Shaping a minibinder against ribonuclease VapC

The binder covers a mostly helical surface of ribonuclease VapC from Thiomonas arsenitoxydans, where small hydrophobic side chains and a few aromatic rings lie among acidic and amide groups. It is an 84-residue minibinder that meets this surface with two helices.

Target sequence: MVDSSAWLEYFADGPSAEHFAPIIEKPEALLVPTITLFEVFKRVAVQRDENDAIACVAVMQQGEVVPIDAARALQAAKLSLKHRLPTADSLIYATAQQAGAELWTQNADFEGLPGVRHFSKARI

Starting binder: MKERRRERERRIMEEFKEEMRARVRKFFKAFLRAVKIMNRLSNGDHGHPSLPQLGSLFYLIFPIFLRQVRRARKEFEEKLRELQ

Predicted structure:
Amino acid sequence: MVDSSAWLEYFADGPSAEHFAPIIEKPEALLVPTITLFEVFKRVAVQRDENDAIACVAVMQQGEVVPIDAARALQAAKLSLKHRLPTADSLIYATAQQAGAELWTQNADFEGLPGVRHFSKARI
Amino acid sequence: MKERRRERERRIMEEFKEEMRARVRKFFKAFLRAVKIMNRLSNGDHGHPSLPQLGSLFYLIFPIFLRQVRRARKEFEEKLRELQ
């Protein structure tokens, strides 16, 4: 799995995109939580436009889209309290934990958490 | 020794060709999905993307596809270089 920070870096072809390209470009094994679709769509629609956002989420949906059910929502709430994670981050982390998937990210909020591969954002 | 090297070269070449075919299929699937999303988000059940709108979606997804092809080609070239 990747979070929205990884997707945004990949679509922008930023300095760290090469870290995420190997997992993103093999979508057969890629889990995509619906909250990640929300975050990427909203960010791209604001920063560029809606057509760019549609294109991005269409590419993301080549992976396996994972909806949020009641059990996952409650697990995410517990993880949010335990690790002081924002709501969206806790839903992504709960999805990765429940699937037994490693989470790849450049978001510092996940740094040091079990099952997370954190990449520092490339410096200028 | 030379025959084993040539056999590995043929496998790497065939894997690359199959990867390119798969990426073309994924590109068209992504484009069609973008069209479905646009229809769903546009004005109601009777909304159809215009030809300019279809062109816009294609123009936005195609560069992503080209970057993926470039990475796949780079990996292919590295695999061949490692056989030398």
């Amino acid at each position: 799995m990747v979070d929205s920070s990884a997707w945004l870096e990949y679509f922008a072809d930023g300095p760290s995109a090469e870290h995420f390209a190997p997992i993103i470009e093999k979508p057969e094994a890629l889990l995509v939580p619906t909250i990640t679709l929300f975050e990427v769509f909203k960010r791209v629609a604001v920063q560029r436009d809606e057509n760019d956002a549609i294109a991005c989420v269409a590419v993301m949906q080549q992976g396996e889209v994972v909806p949020i059910d009641a059990a996952r929502a409650l697990q995410a709430a517990k993880l949010s309290l335990k690790h002081r994670l924002p709501t969206a981050d806790s839903l992504i982390y709960a999805t990765a934990q429940q699937a037994g998937a490693e989470l790849w990210t450049q978001n510092a909020d996940f740094e040091g958490l079990p099952g997370v591969r954190h990449f520092s954002k490339a410096r200028i | 020794m030379k025959e084993r090297r040539r056999e590995r070269e043929r496998r790497i070449m065939e894997e690359f060709k199959e990867e390119m075919r798969a990426r073309v299929r994924k590109f068209f699937k992504a484009f069609l999905r973008a069209v479905k999303i646009m229809n769903r988000l546009s004005n109601g059940d009777h909304g159809h993307p215009s030809l300019p709108q279809l062109g816009s979606l294609f123009y936005l997804i195609f560069p992503i596809f080209l970057r993926q092809v470039r990475r796949a080609r780079k990996e292919f070239e590295e695999k061949l270089r490692e056989l030398q």

All structures and changes in binding described here come from computation, not measurement. Each trial modifies the best design so far and is compared with it. Substituted residues belong to the binder, and the residues they contact belong to the target.

1. A30I and A34E alter helix 1, where Ala30 rests against target Val59 and Gln62, and Ala34 grazes Ile54 and Ala58. Predicted affinity falls sharply. Glu34 hydrogen-bonds to Gln62 and the Val59 backbone, but Ile30 hardly makes contact, the binder shifts, and its Arg23 and Lys26 lose polar bonds. The larger side chains probably do not fit the original arrangement.

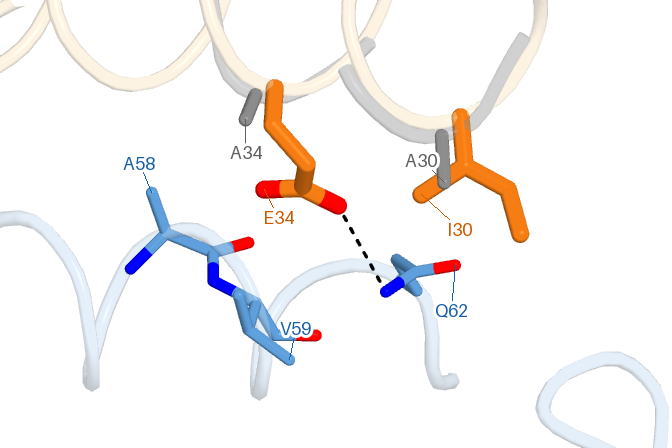
A30I and A34E near target Ala58, Val59 and Gln62, with the old binder overlaid on the new pose (old side chains gray, new orange, target blue). Only one of the repeated predictions is pictured each time, with dashes for its possible hydrogen bonds; the text counts only contacts that most of the models share.

2. F27I and I61S replace Phe27, which skims target Gln62, and Ile61 of helix 2, which sits against Ala55. The pair is computed to be strongly unfavorable. Neither replacement holds a contact, and the binder moves. Losing the hydrophobic cover over Ala55 is a plausible cause, though Phe27 may also matter.

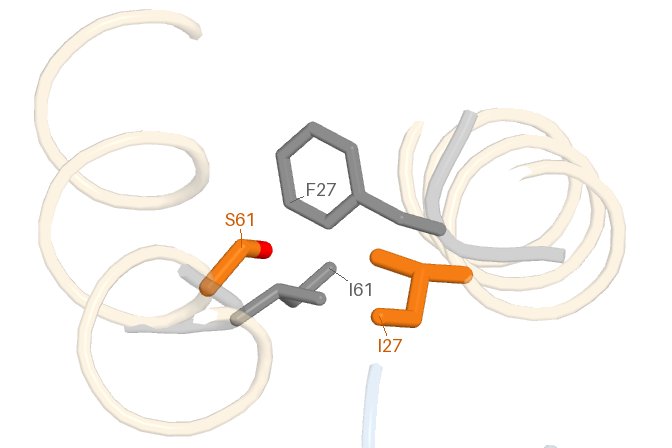
F27I and I61S, with the old binder overlaid on the new pose.

3. Q68K and R71Y change helix 2. Gln68 hydrogen-bonds to target Tyr10 and touches Glu25, while Arg71 lies against Ala21 and forms salt bridges with Asp13 and Glu25. The substitutions are predicted to impair binding severely. In a shifted pose, Lys68 touches Glu25 and Tyr71 hydrogen-bonds to Glu18. Neutral tyrosine presumably cannot replace arginine among these acids.

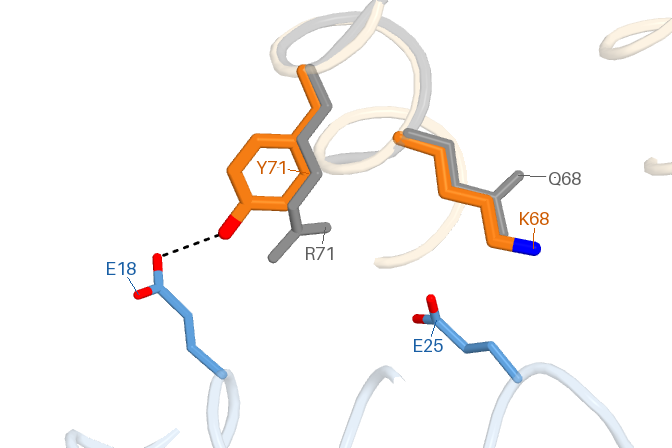
Q68K and R71Y near target Glu18 and Glu25, with the old binder overlaid.

4. M38L and I61R replace Met38, lightly touching target Asn51 and Ile54, and Ile61, over Ala55. Predicted affinity falls steeply. Both new residues make only glancing contacts, and the displaced binder loses polar bonds from Arg23 and Lys26. A long, charged arginine seems ill suited to the nonpolar spot at Ala55.

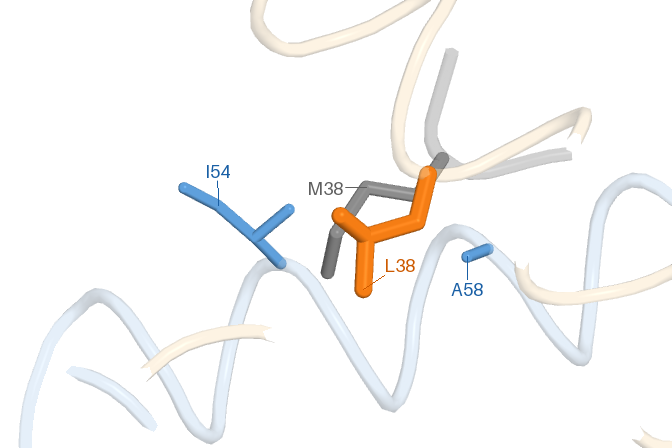
M38L near target Ile54 and Ala58, with the old binder overlaid.

5. L41Q and R71T change Leu41, which nestles against target Phe41 and Ile54, and the salt-bridging Arg71. The result is computed to be highly unfavorable. The binder cannot be placed reliably, so new contacts are unknown. Removing a hydrophobic contact and a charged one together may leave too little to hold it.

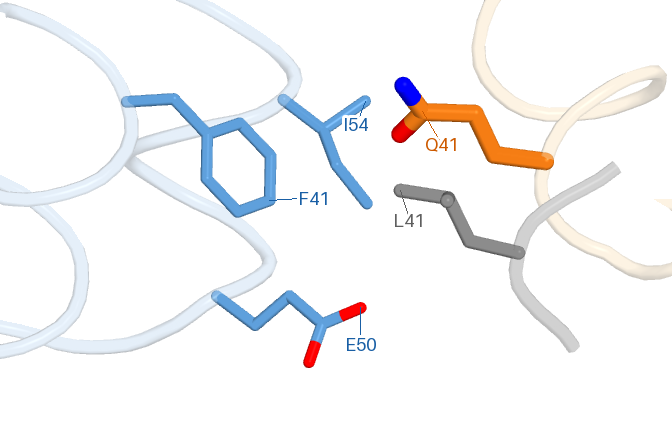
L41Q with target Phe41, Glu50 and Ile54.

6. K26Y and F27D alter neighbors in helix 1. Lys26 touches target Pro27, pairs with Glu28 and hydrogen-bonds through its backbone to Gln62, which Phe27 skims. Predicted affinity falls. Tyr26 keeps only the Pro27 contact, and Asp27 finds no lasting partner. Trading positive charge for negative near an acidic surface may explain the decline.

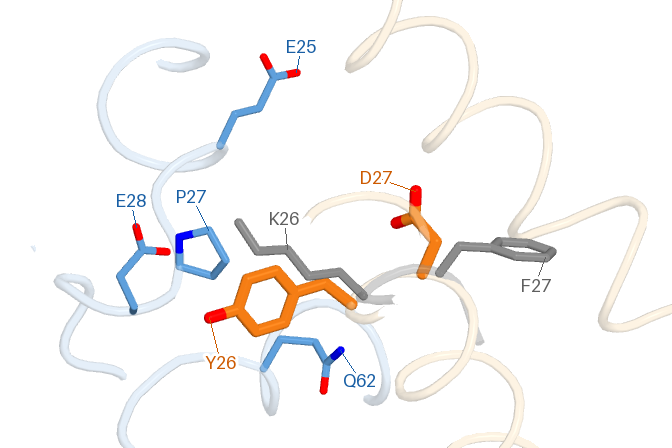
K26Y and F27D with target Glu25, Pro27, Glu28 and Gln62.

7. Q68M and E75R replace Gln68, beside target Tyr10 and Glu25, and Glu75, which has no stable contact. They are predicted to improve binding, and both are carried forward. Met68 lies against Tyr10 and Glu25, while binder Ile64 reaches Val59 and Arg71 adds a salt bridge to Glu18. Methionine may suit the aromatic ring, and the charge reversal may attract the acidic surface from a distance.

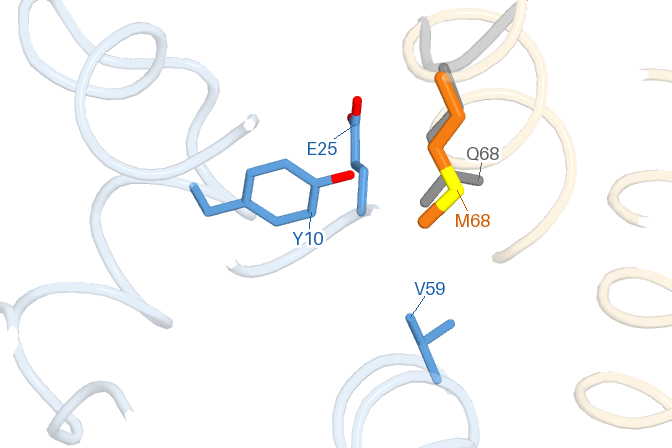
Q68M with target Tyr10, Glu25 and Val59.

8. A34V and L60H change Ala34, just touching target Ile54 and Ala58, and Leu60, which leans on Asn51 and Asp52. Predicted affinity falls a long way. Yet Val34 meets Val57, Ala58 and Gln61, and His60 hydrogen-bonds to Asp52, so the new contacts do not explain it. Binder Ala30 does lose Val59, suggesting that valine props helix 1 away.

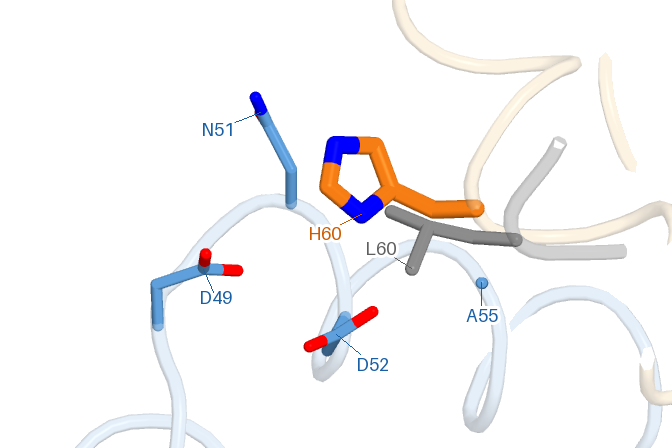
L60H with target Asp49, Asn51, Asp52 and Ala55.

9. S42V and L57F replace Ser42, here without a regular partner, and Leu57, which brushes target Asn51 and Ile54. The change is computed to be unfavorable. Val42 grazes Glu50 and Phe57 presses against Asn51 and Ile54, but binder Ile64 loses Val59 and Arg67 loses a bond to the Phe11 backbone. The ring may unsettle the rest of helix 2.

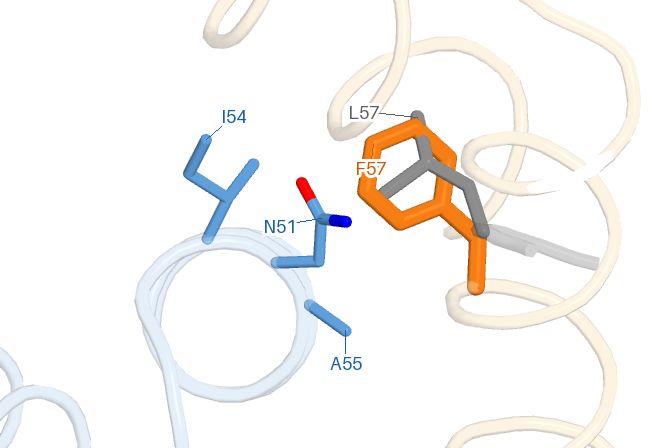
L57F with target Asn51, Ile54 and Ala55.

10. I61Q and R71A change Ile61, over target Ala55, and Arg71, now paired with Asp13, Glu18 and Glu25. This is predicted to impair binding greatly, and no dependable pose emerges. Alanine cannot form salt bridges and glutamine is a polar cover for Ala55, so either could be responsible.

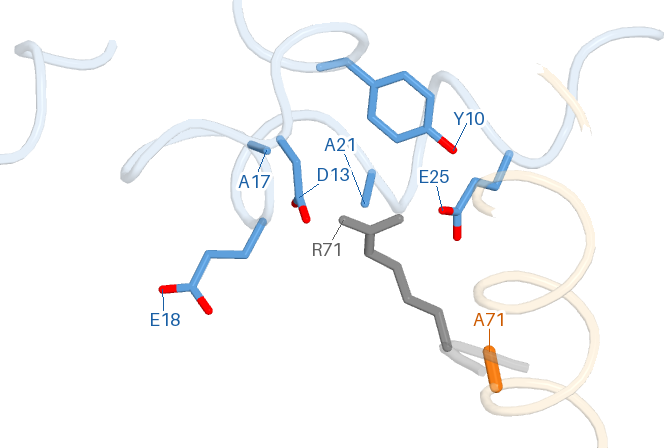
R71A with target Tyr10, Asp13, Ala17, Glu18, Ala21 and Glu25.

11. K26R and M68E replace Lys26, currently against target Pro27, and Met68, against Tyr10 and Glu25. Predicted affinity is essentially unchanged, and neither is kept. Arg26 gains a salt bridge to Glu28 and bonds through its backbone to Gln62, whereas Glu68 loses Tyr10 and approaches the like-charged Glu25. Gain and penalty may cancel.

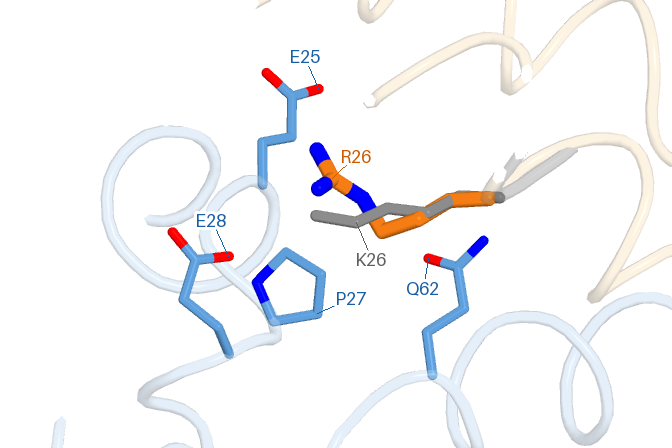
K26R with target Glu25, Pro27, Glu28 and Gln62.

12. R33T and F65Y change Arg33, lying along target Ala58 and Gln61, and Phe65, which has no persistent contact. Predicted affinity rises, and both join the best design so far. Thr33 keeps the same partners, Tyr65 reaches Val59, and binder Leu60 settles on Ala55. The shorter threonine or the added aromatic contact may improve the fit, but their shares cannot be separated.

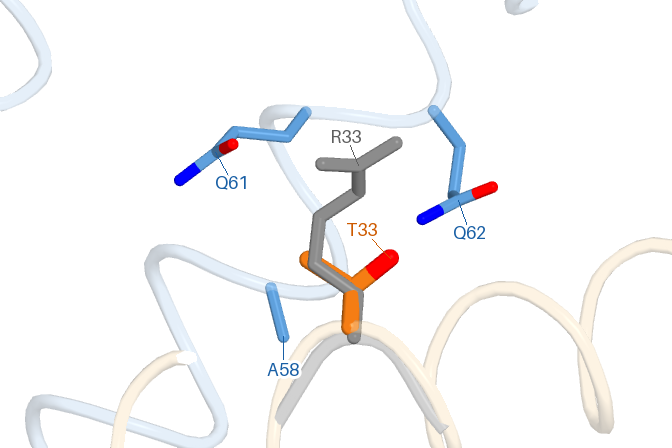
R33T with target Ala58, Gln61 and Gln62.

13. R23K and L57N replace Arg23, which rests on target Glu25 and hydrogen-bonds to its backbone, and Leu57, at the edge of Asn51 and Ile54. The pair is computed to be unfavorable. Lys23 retains only the hydrogen bond, while Asn57 bonds to Asn51 and touches Ala55. These new bonds may not repay the cost of stripping water from an amide.

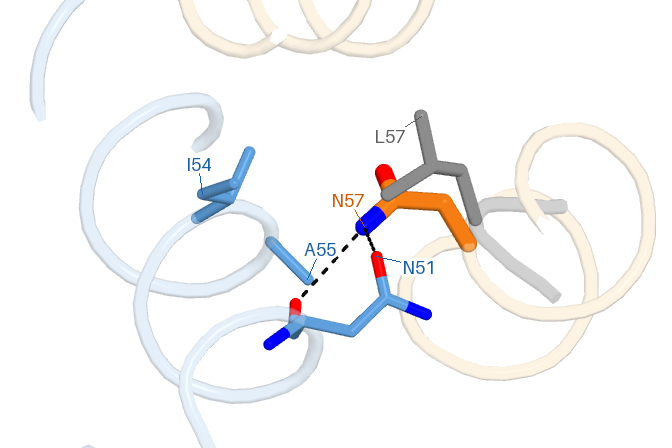
L57N with target Asn51, Ile54 and Ala55.

14. A30S and L60Q alter Ala30, against target Val59 and Gln62, and Leu60, across Asn51, Asp52 and Ala55. The change is computed to be roughly neutral and is not retained. Ser30 keeps alanine's contacts, and Gln60 trades Asn51 for a hydrogen bond to Asp52. Both sites apparently accept a polar residue of similar size.

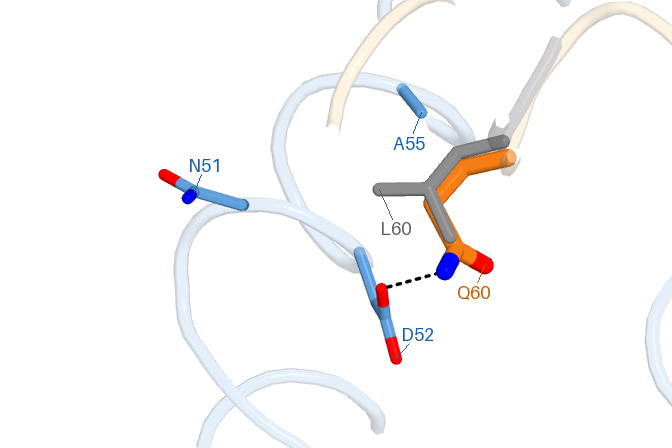
L60Q with target Asn51, Asp52 and Ala55.

15. A30N and R67N replace Ala30, beside target Val59 and Gln62, and Arg67, which forms a salt bridge with Asp13. They are predicted to impair binding. Asn30 adds a hydrogen bond to Gln62, but Asn67 scarcely reaches Asp13, and binder Thr33 loses Gln61. The missing salt bridge, crowding at position 30, or both could account for this.

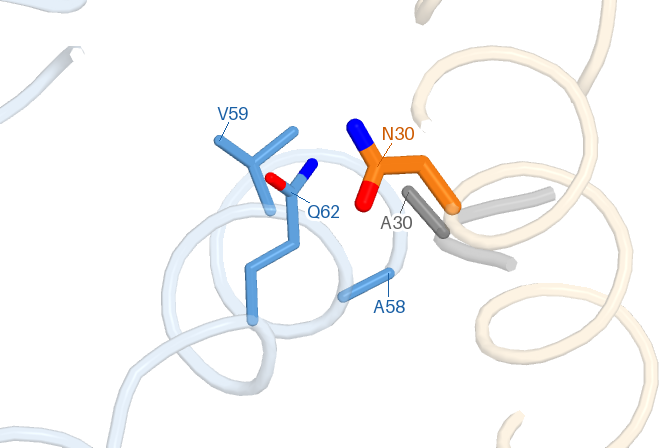
A30N with target Ala58, Val59 and Gln62.

16. L57V and K74R change Leu57, loosely touching target Asn51 and Ile54, and Lys74, which lacks a stable partner. Predicted affinity holds about level, and neither is adopted. Val57 contacts Asn51 and Arg74 skims Glu18, while binder Leu60 loses Ala55. Such conservative changes at the margin probably matter little.

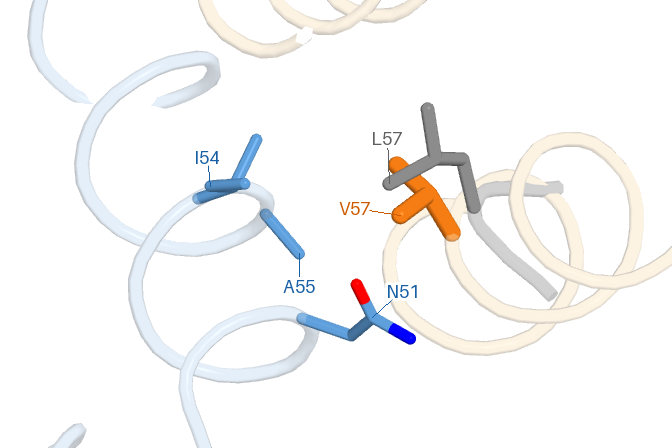
L57V with target Asn51, Ile54 and Ala55.

17. K26N and A30S replace Lys26, now touching target Gln62 and bonded to its backbone, and Ala30, against Val59 and Gln62. Binding is predicted to stay much the same, and the pair is dropped. Asn26 makes only faint contacts, Ser30 preserves alanine's, and binder Tyr65 leaves Val59. Neither the lysine nor that tyrosine contact appears essential.

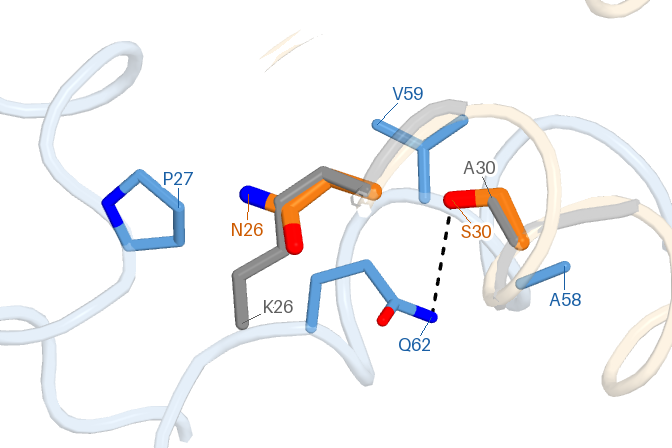
K26N and A30S with target Pro27, Ala58, Val59 and Gln62.

The best design overall comes from trial 12 and carries R33T, F65Y, Q68M and E75R. It is predicted to bind better than the start, with a confidently modelled interface.

Final binder: MKERRRERERRIMEEFKEEMRARVRKFFKAFLTAVKIMNRLSNGDHGHPSLPQLGSLFYLIFPIYLRMVRRARKRFEEKLRELQ

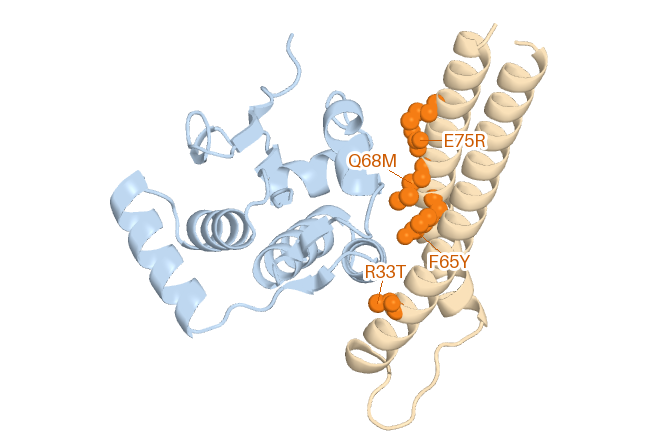
The final complex, with the target pale blue, the binder pale orange and the substituted side chains as orange spheres.

The predictions favor a hydrophobic center: binder Ile37 and Leu41 over target Ile54, Ala58 and Phe41, Ile61 over Ala55, and Ile64 over Phe11 and Val59. Beside it, they favor small binder residues, alanine or serine at 30 and alanine at 34. The target's acidic Asp13, Glu18 and Glu25 are well matched by binder arginines at 23, 67 and especially 71. Binder Met68 with Arg75, and Thr33 with Tyr65, are favored as pairs, while positions 26, 57 and 60 tolerate some variation.

Because every trial changes two residues, these preferences are inferences. The predictions argue against bulk at 30 or 34, polar residues at 41 or 61, and loss of positive charge at 67 or 71, even when the replacement offers a new hydrogen bond.